The target is a DUF551 domain-containing protein from Alphaproteobacteria, and the sequence used here may be a single domain of it. Its binding site combines strands bearing several hydrophobic side chains with loops rich in charged ones. The binder is an antibody Fv, and each chain is numbered sequentially, not by an antibody scheme. All structures and binding outcomes described here are computed, not measured.

Target sequence: MDRYPIATAPKDGLAIIVSHPDVGAFVMCWNPTATNHLFAPGQTGMWEAPDRSMTWKEGEDGPTEWSHLPA

Starting design: VH: QVQLVQSGAEVKKPGSSVKVSCKASGYTFKDLIISWVRQAPGQGLEYLGIINLKRSFLTYNEKFKGRVTITADKSTSTAYMELSSLRSEDTAVYYCARMTFHKSELLEKTDVWGQGTMVTVSS VL: DVVMTQSPLSLPVTLGQPASISCRSSQSVVNLDGNTLLYWFQQRPGQSPRRLIYKVSNRASGVPDRFSGSGSGTDFTLKISRVEAEDVGVYYCMQAVQFQLTFGQGTKLEIK

In silico complex, binder last:
Amino acid sequence: MDRYPIATAPKDGLAIIVSHPDVGAFVMCWNPTATNHLFAPGQTGMWEAPDRSMTWKEGEDGPTEWSHLPA
Amino acid sequence: QVQLVQSGAEVKKPGSSVKVSCKASGYTFKDLIISWVRQAPGQGLEYLGIINLKRSFLTYNEKFKGRVTITADKSTSTAYMELSSLRSEDTAVYYCARMTFHKSELLEKTDVWGQGTMVTVSS
Amino acid sequence: DVVMTQSPLSLPVTLGQPASISCRSSQSVVNLDGNTLLYWFQQRPGQSPRRLIYKVSNRASGVPDRFSGSGSGTDFTLKISRVEAEDVGVYYCMQAVQFQLTFGQGTKLEIK
């Protein structure tokens, strides 16, 4: 419902919903030490599922919006 | 049109690694979404992970965290799945499949599966 | 862990008769965007699996209309209105919430 540009998303470890219209919405946190040599060589920091099963980098291919977890 | 051709059968010893390839043809590789699934003899299907090249993300089955690595090579239009620290219970047919769960109407209505790669882990 | 439980696991059917396969999830399979991510796959003997049904009730391309899916919440059903010889195989339900795919155990359909 209330969606915000991804650039405004909290990167303090708070679990939020991130989304892209091509993929859908996922619960993720910012992990400042996460790396992905395939998609983001030399880059540190990306979105990560709380169980660490998924990573998703910032940028043109990454999520575009975020929202708070539902109450 | 879209085809996924997998590498051949492998026989491996416990503790080693295997890397299965999945070569895509018939459409743009950078839009490739590949799921990896395995099937032990006489058993059901088990998810390993998904690579989405268009949106630049990976997801893994948490059961295999740390043992499965999924990669891709754009120059050869090939996705890879590597399973390390092999055990006898990893003996299975490994499939790659182009399938998706997002809003693309074409990709939701179809899937394409590789032919499967038998990996046998024996002492 | 979303556990998918199918019943029956073995389903002998007389040719031309209807068949029904049940699938229950241990928790909701509704994604954050409101889609119910419940799928059915068919695996014929010696072949790779193929998609039959996506998002509960939508037939995949090339799937005959004798196949239908239904359900809501945690209870889902695949029906074949009239079983044909080519329908022999194993049927799997699957959920895809958060891209953490889990499959049911499979239901082996045989002609008796």
């Amino acid at each position: 419902m209330d969606r915000y540009p991804i650039a405004t998303a909290p990167k303090d470890g708070l679990a939020i919903i991130v989304s892209h219209p091509d993929v859908g919405a996922f619960v993720m946190c910012w992990n400042p030490t996460a790396t992905n040599h395939l998609f983001a060589p030399g880059q540190t920091g990306m979105w990560e599922a709380p169980d660490r099963s998924m990573t998703w980098k910032e940028g043109e291919d990454g999520p575009t919006e975020w929202s708070h977890l539902p109450a | 049109q879209v085809q996924l051709v997998q590498s051949g059968a492998e026989v491996k010893k416990p503790g080693s690694s295997v890397k299965v390839s999945c070569k895509a043809s018939g459409y743009t590789f950078k839009d490739l979404i590949i799921s990896w699934v395995r099937q032990a003899p006489g058993q059901g299907l088990e998810y390993l992970g998904i690579i989405n090249l268009k949106r630049s993300f990976l997801t893994y089955n948490e059961k295999f965290k740390g043992r499965v690595t999924i990669t891709a090579d754009k120059s050869t239009s090939t996705a890879y799945m590597e399973l390390s620290s092999l055990r006898s219970e990893d003996t299975a047919v490994y499939y790659c499949a182009r399938m998706t769960f997002h809003k693309s109407e074409l990709l939701e209505k179809t899937d394409v599966w590789g032919q499967g790669t038998m990996v046998t882990v024996s002492s | 862990d979303v556990v998918m439980t199918q019943s029956p696991l073995s389903l002998p059917v007389t040719l031309g008769q209807p068949a029904s396969i049940s699938c229950r999830s241990s928790q909701s399979v509704v994604n954050l965007d409101g889609n119910t991510l419940l799928y059915w796959f068919q695996q014929r003997p010696g072949q790779s699996p193929r998609r039959l049904i996506y998002k509960v009730s939508n037939r995949a391309s090339g799937v005959p209309d004798r196949f239908s899916g239904s359900g809501s919440g945690t209870d889902f059903t695949l029906k074949i209105s009239r079983v044909e010889a080519e329908d022999v195989g194993v049927y799997y339900c699957m959920q895809a919430v958060q891209f953490q795919l889990t499959f049911g155990q499979g239901t082996k359909l045989e002609i008796k």

Binder residues carry the prefix VH or VL, and residues without one belong to the target. Each candidate is built on, and compared with, the best design so far, called the reference.

## Candidate 1: two arginines

VH I51->R/T59->R, when placed in the starting design, shifts predicted binding very unfavorably. VH R51 keeps the isoleucine's contact with target F39 and adds L38, while VH R59 still lies against M54 and forms a salt bridge with D51. However, VH S56 loses its hydrogen bond to D61. The long side chains may unsettle CDR-H2, though neither can be blamed alone.

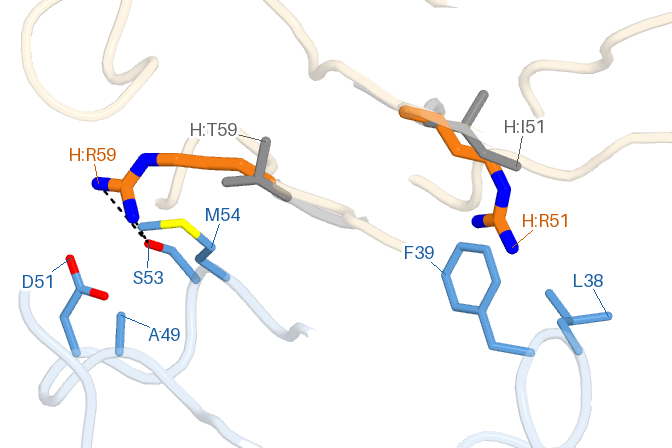
VH I51->R/T59->R near target L38, F39, D51 and M54, with old side chains in gray, new ones in orange and target residues in blue. Only one of the repeated predictions is pictured each time, with dashes for its possible hydrogen bonds; the description keeps to bonds found in a majority of the models.

## Candidate 2: threonine at VH 56

In predicted binding, the VH S56->T variant is improved. Both residues touch target F39 and K57, but threonine exchanges the serine's hydrogen bond to D61 for a main-chain bond with K57, and VH R55 now bonds to the D61 backbone. The branched side chain may favor a backbone shape suited to this loop. This variant becomes the reference.

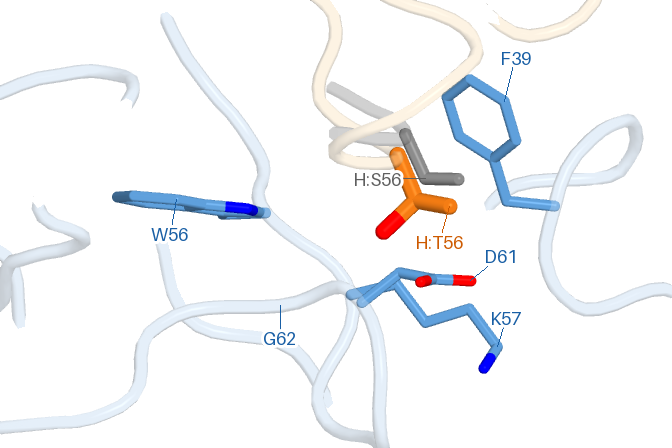
VH S56->T beside target F39, K57 and D61.

## Candidate 3: histidine at VH 52

Per the model, binding after VH N52->H moves neither up nor down. Asparagine only grazes target V23 and F39, whereas histidine rests against V23. The closer contact apparently adds little, and the reference stands.

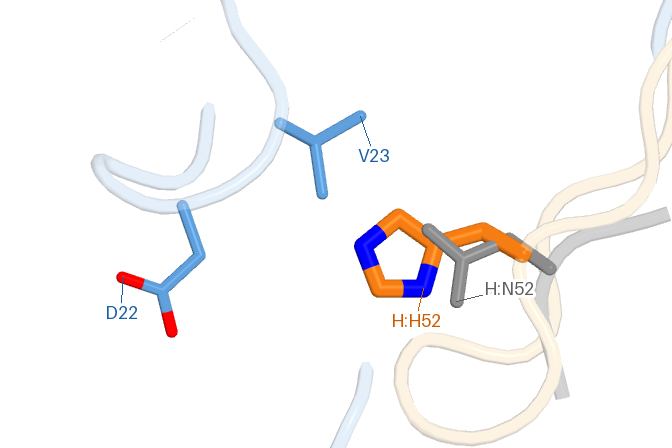
VH N52->H beside target D22 and V23.

## Candidate 4: aspartate at VH 56

Predicted binding strength for the VH T56->D variant is far lower than for the reference. Aspartate forms a salt bridge with target K57, but loses the main-chain bond to that residue and brings a negative charge close to D61. Repulsion from this acidic loop probably outweighs the new ion pair.

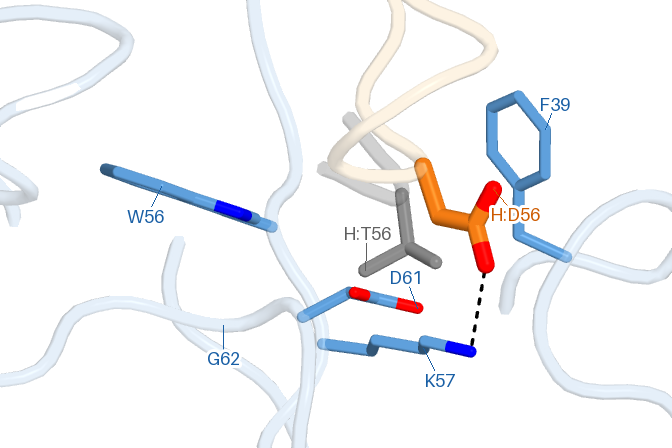
VH T56->D with target F39, K57 and D61.

## Candidate 5: VH 55 and VL 32

In the presence of VH R55->M/VL L32->N, modelled binding appears greatly diminished. Methionine stays against target H20 and V23 but lacks the arginine's hydrogen bonds to H20, W56 and D61, as well as its salt bridge with D61. VL N32 touches I17 but no longer A25 or F26. Either the polar or the hydrophobic loss could be responsible.

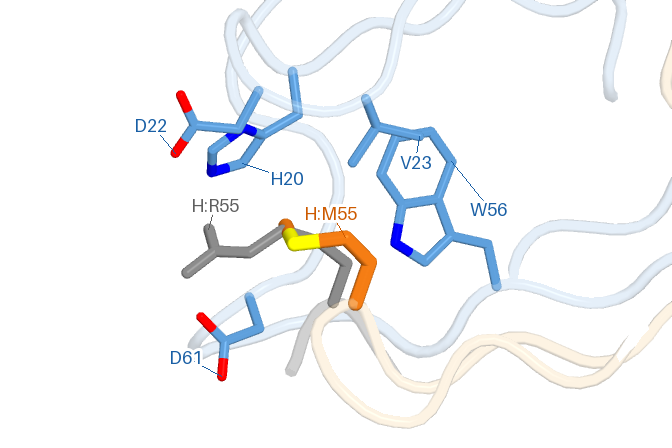
VH R55->M among target H20, V23, W56 and D61.

## Candidate 6: tyrosine at VL 99

Against the target, the VL F99->Y variant is predicted to perform on par with the reference. The ring keeps its contact with target F26 and gives up V23. The added hydroxyl seems tolerated without offering any benefit, so it is not adopted.

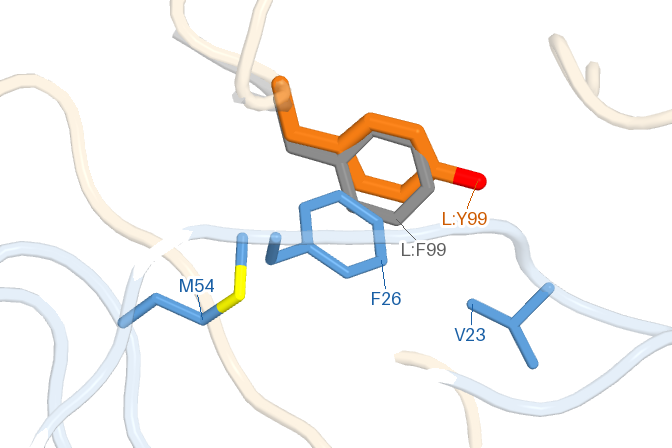
VL F99->Y near target V23, F26 and M54.

## Candidate 7: aspartate at VH 57

Placed in the reference, VH F57->D shifts predicted binding sharply for the worse. Phenylalanine occupies a hydrophobic patch formed by target V23, M54 and W56. The variant complex cannot be modelled reliably, so its contacts are unknown, but burying a carboxylate on such a surface is likely to be costly.

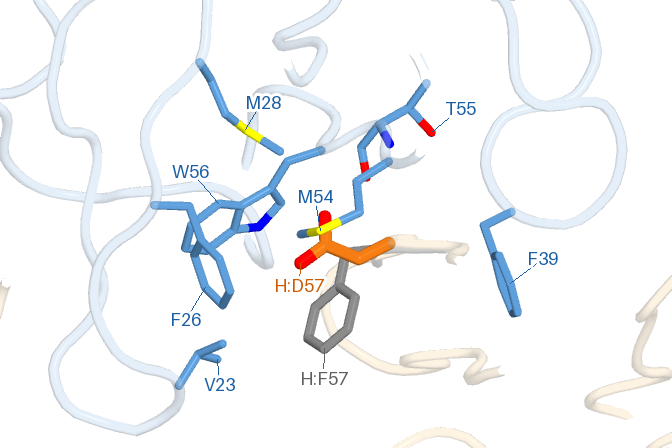
VH F57->D with target V23, F26, M54 and W56.

## Candidate 8: histidine at VL 100

In computed binding, the VL Q100->H variant is essentially unchanged. Glutamine hydrogen-bonds to target S53, while histidine finds no lasting partner. That bond therefore seems to contribute little, perhaps because water can replace it.

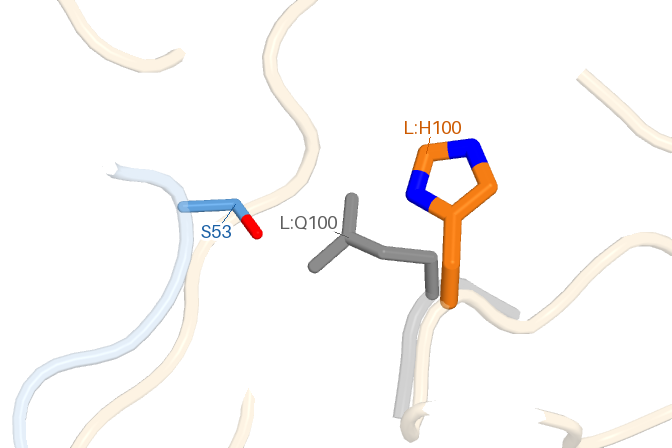
VL Q100->H beside target S53.

## Candidate 9: VH 58 and 59

Per the model, binding after VH L58->I/T59->N moves downward relative to the reference. Isoleucine preserves the main-chain bond with target T55 and adds a contact with F39, and asparagine lies against M54 as threonine does. These contacts do not explain the decline.

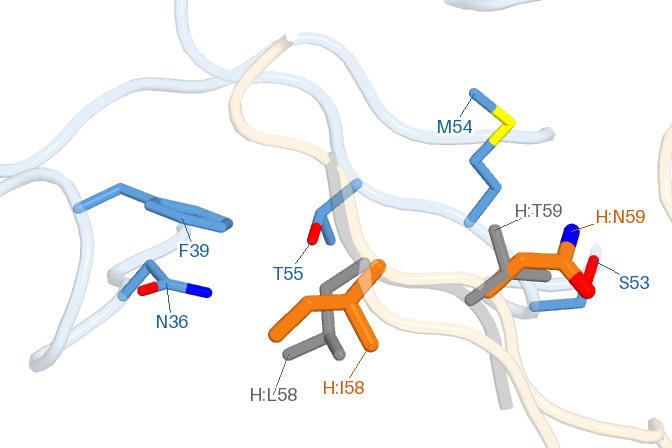
VH L58->I/T59->N along target F39, S53, M54 and T55.

## Candidate 10: histidine at VH 59

Computed binding strength for the VH T59->H variant seems much lower than for the reference. Histidine keeps the contact with target M54 and extends to S53, but VL Q98 and VL Q100 lose their hydrogen bonds to V27 and S53, respectively. A larger residue here may crowd the interface, which would also fit the candidates carrying arginine and asparagine.

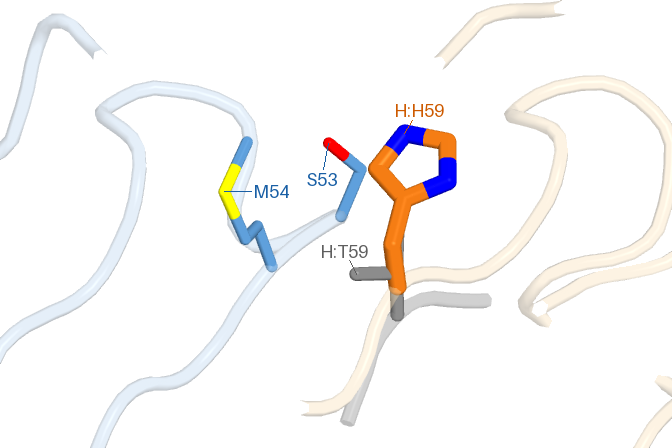
VH T59->H against target S53 and M54.

## Candidate 11: VH 55 and VL 31

With VH R55->Y/VL N31->L present, predicted binding appears severely diminished. Tyrosine keeps the backbone bond to target W56 and hydrogen-bonds to D22, but loses the arginine's polar links to H20 and D61. VL N31 only brushes A25, and the leucine makes no stable contact, yet neighboring VL L32 comes away from A25 and F26. The cost cannot be assigned to either substitution alone.

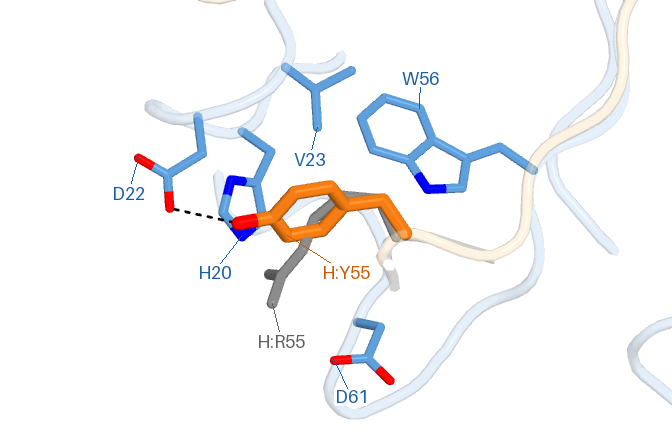
VH R55->Y among target H20, D22, V23 and D61.

## Candidate 12: leucine at VH 52

The VH N52->L variant is expected to perform against the target about as well as the reference. Like histidine, leucine meets target V23 more fully than asparagine. VH F57 gains contacts with F26 and M28, while hydrogen bonds from VH R55 to D61 and VL Q100 to S53 disappear. The gains and losses may cancel, and asparagine is retained.

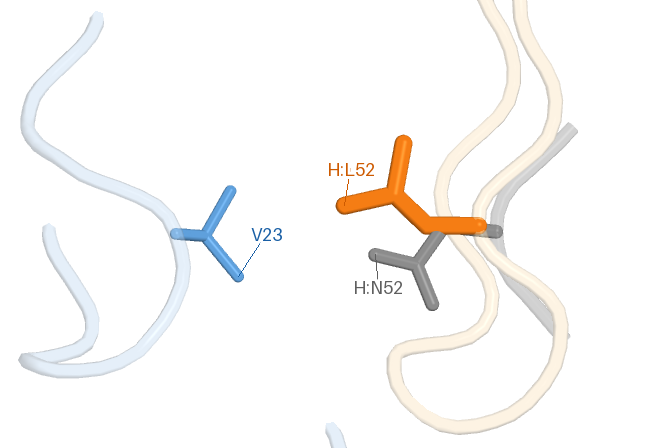
VH N52->L beside target V23.

## Candidate 13: histidine at VH 55

VH R55->H, when placed in the reference, leaves predicted binding about where it was. Histidine retains the contacts with target H20 and V23 and the hydrogen bonds to W56 and the D61 backbone. It lacks the salt bridge and the hydrogen bond to H20, which suggests that neither is essential. The reference keeps arginine.

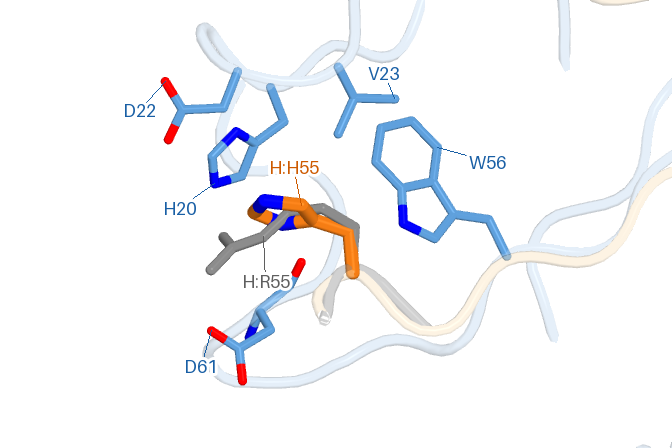
VH R55->H among target H20, V23, W56 and D61.

## Candidate 14: two larger rings

In terms of modelled binding, the VH H102->W/VL L32->F variant is impaired. Tryptophan leaves target V23 and G24 for F26, while phenylalanine keeps I17 but moves from A25 and F26 to V27 and P70. VH K103 gains a main-chain bond with V23, but VL Q98 loses F26 and VL F99 loses V23. Together, the bulkier residues seem to displace existing packing.

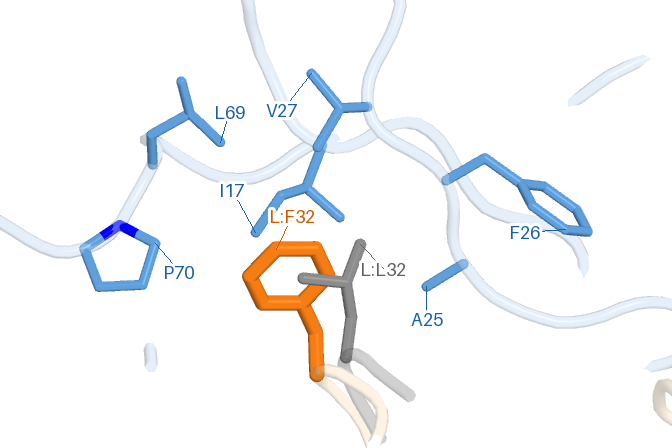
VL L32->F near target I17, F26, V27 and P70.

## Candidate 15: VH 57 and VL 99

According to the model, binding after VH F57->L/VL F99->M moves upward. Both positions give up target V23: leucine holds M54 and W56 and reaches F26, while methionine holds F26 and adds M54. Two flexible hydrophobic side chains may share this patch better than two rigid rings, although their separate effects are unknown. Both are carried into the reference.

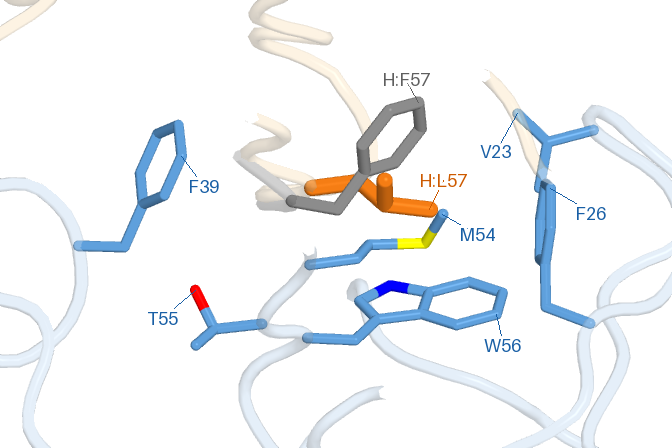
VH F57->L against target F26, M54 and W56.

## Candidate 16: two tyrosines

Predicted binding strength for the VH L53->Y/T56->Y variant is higher than for the reference. VH Y53 touches target F39, as leucine does. VH T56 contacts F39 and D61 in the current reference, whereas VH Y56 also covers K57, E58, G59 and G62 and restores the main-chain bond with K57. This broad, uncharged contact with the loop plausibly helps, but neither tyrosine is tested alone. The pair is carried forward.

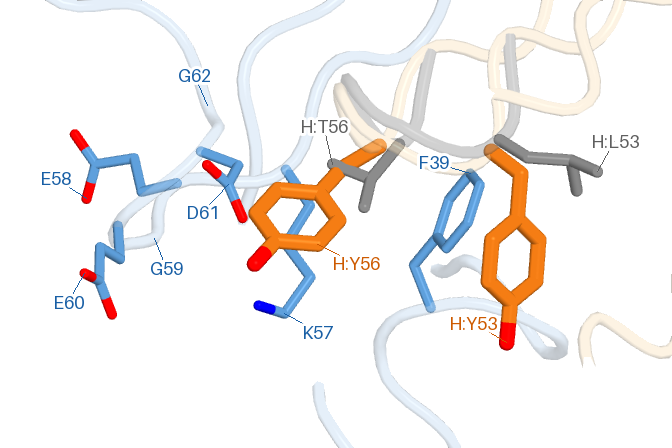
VH L53->Y/T56->Y with target F39 and the loop from K57 to G62.

## Candidate 17: tyrosine at VH 58

In the presence of VH L58->Y, computed binding appears diminished. Tyrosine makes the same main-chain bond with target T55 as leucine, and its ring gains no contact. VH Y60 adds interactions with R52 and S53, so the contacts offer no clear reason for the loss.

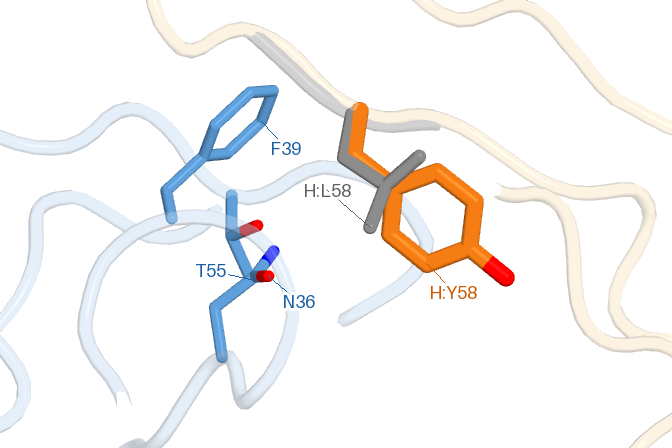
VH L58->Y near target N36, F39 and T55.

## Candidate 18: isoleucine at VH 58

Against the target, the VH L58->I variant is predicted to perform on par with the reference, and it is not adopted. Isoleucine keeps the bond to target T55 and adds a contact with F39. Its neutrality points to VH T59->N as the likelier cause of the decline in candidate 9, although the reference has since changed.

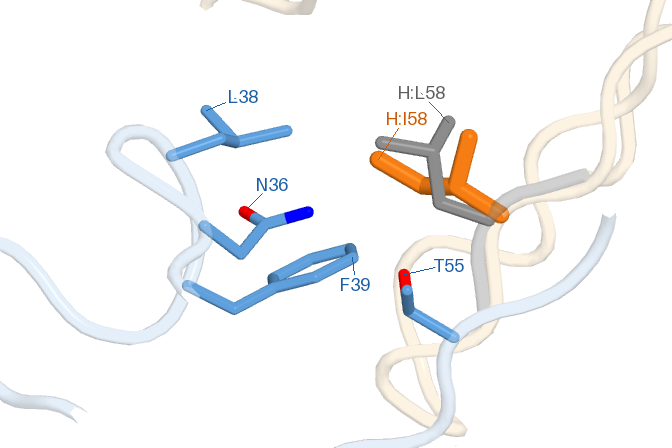
VH L58->I near target L38, F39 and T55.

## The resulting design

The best design overall is candidate 16, which carries VH L53->Y/S56->Y/F57->L and VL F99->M. It is predicted to bind far better than the starting design, and its interface is modelled with confidence.

Final design: VH: QVQLVQSGAEVKKPGSSVKVSCKASGYTFKDLIISWVRQAPGQGLEYLGIINYKRYLLTYNEKFKGRVTITADKSTSTAYMELSSLRSEDTAVYYCARMTFHKSELLEKTDVWGQGTMVTVSS VL: DVVMTQSPLSLPVTLGQPASISCRSSQSVVNLDGNTLLYWFQQRPGQSPRRLIYKVSNRASGVPDRFSGSGSGTDFTLKISRVEAEDVGVYYCMQAVQMQLTFGQGTKLEIK

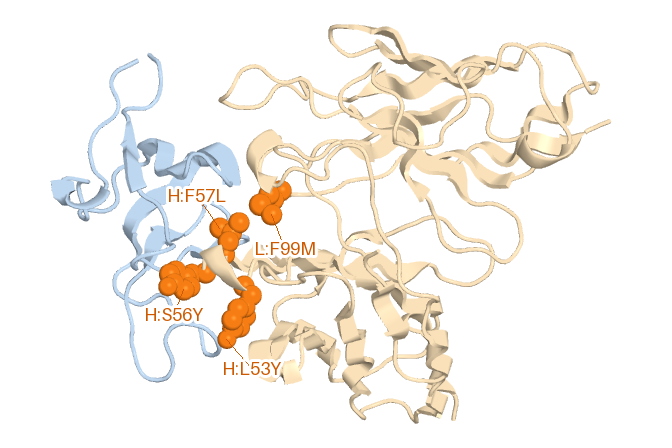
The whole final complex, with the target in pale blue, the binder in pale orange and side chains that differ from the start as orange spheres.

The predictions favor an interface carried by CDR-H2 and the adjoining framework, where the backbone at VH 56, 58 and 60 pairs with target K57, T55 and S53. VH 56 is best uncharged, and the leading design has tyrosine both there and at VH 53, each against target F39. VH 57 and VL 99 suit hydrophobic side chains over target F26, M54 and W56, with leucine and methionine together preferred to two phenylalanines. VH 55 accepts arginine or histidine beside target H20 and V23, VH 58 accepts leucine or isoleucine, and VH 59 fares best as threonine. Leucine at VL 32 appears worth keeping, since every candidate that loses its contacts with target A25 and F26 ranks lower, though always with a second substitution present. The changes tried at VH 52 and VL 100 make little difference.

The predictions disfavor aspartate at VH 56 beside the acidic loop or at VH 57 on the hydrophobic patch, tyrosine at VH 58, and larger residues at VH 59. On this target, they reward well-fitted packing and backbone pairing more than added salt bridges.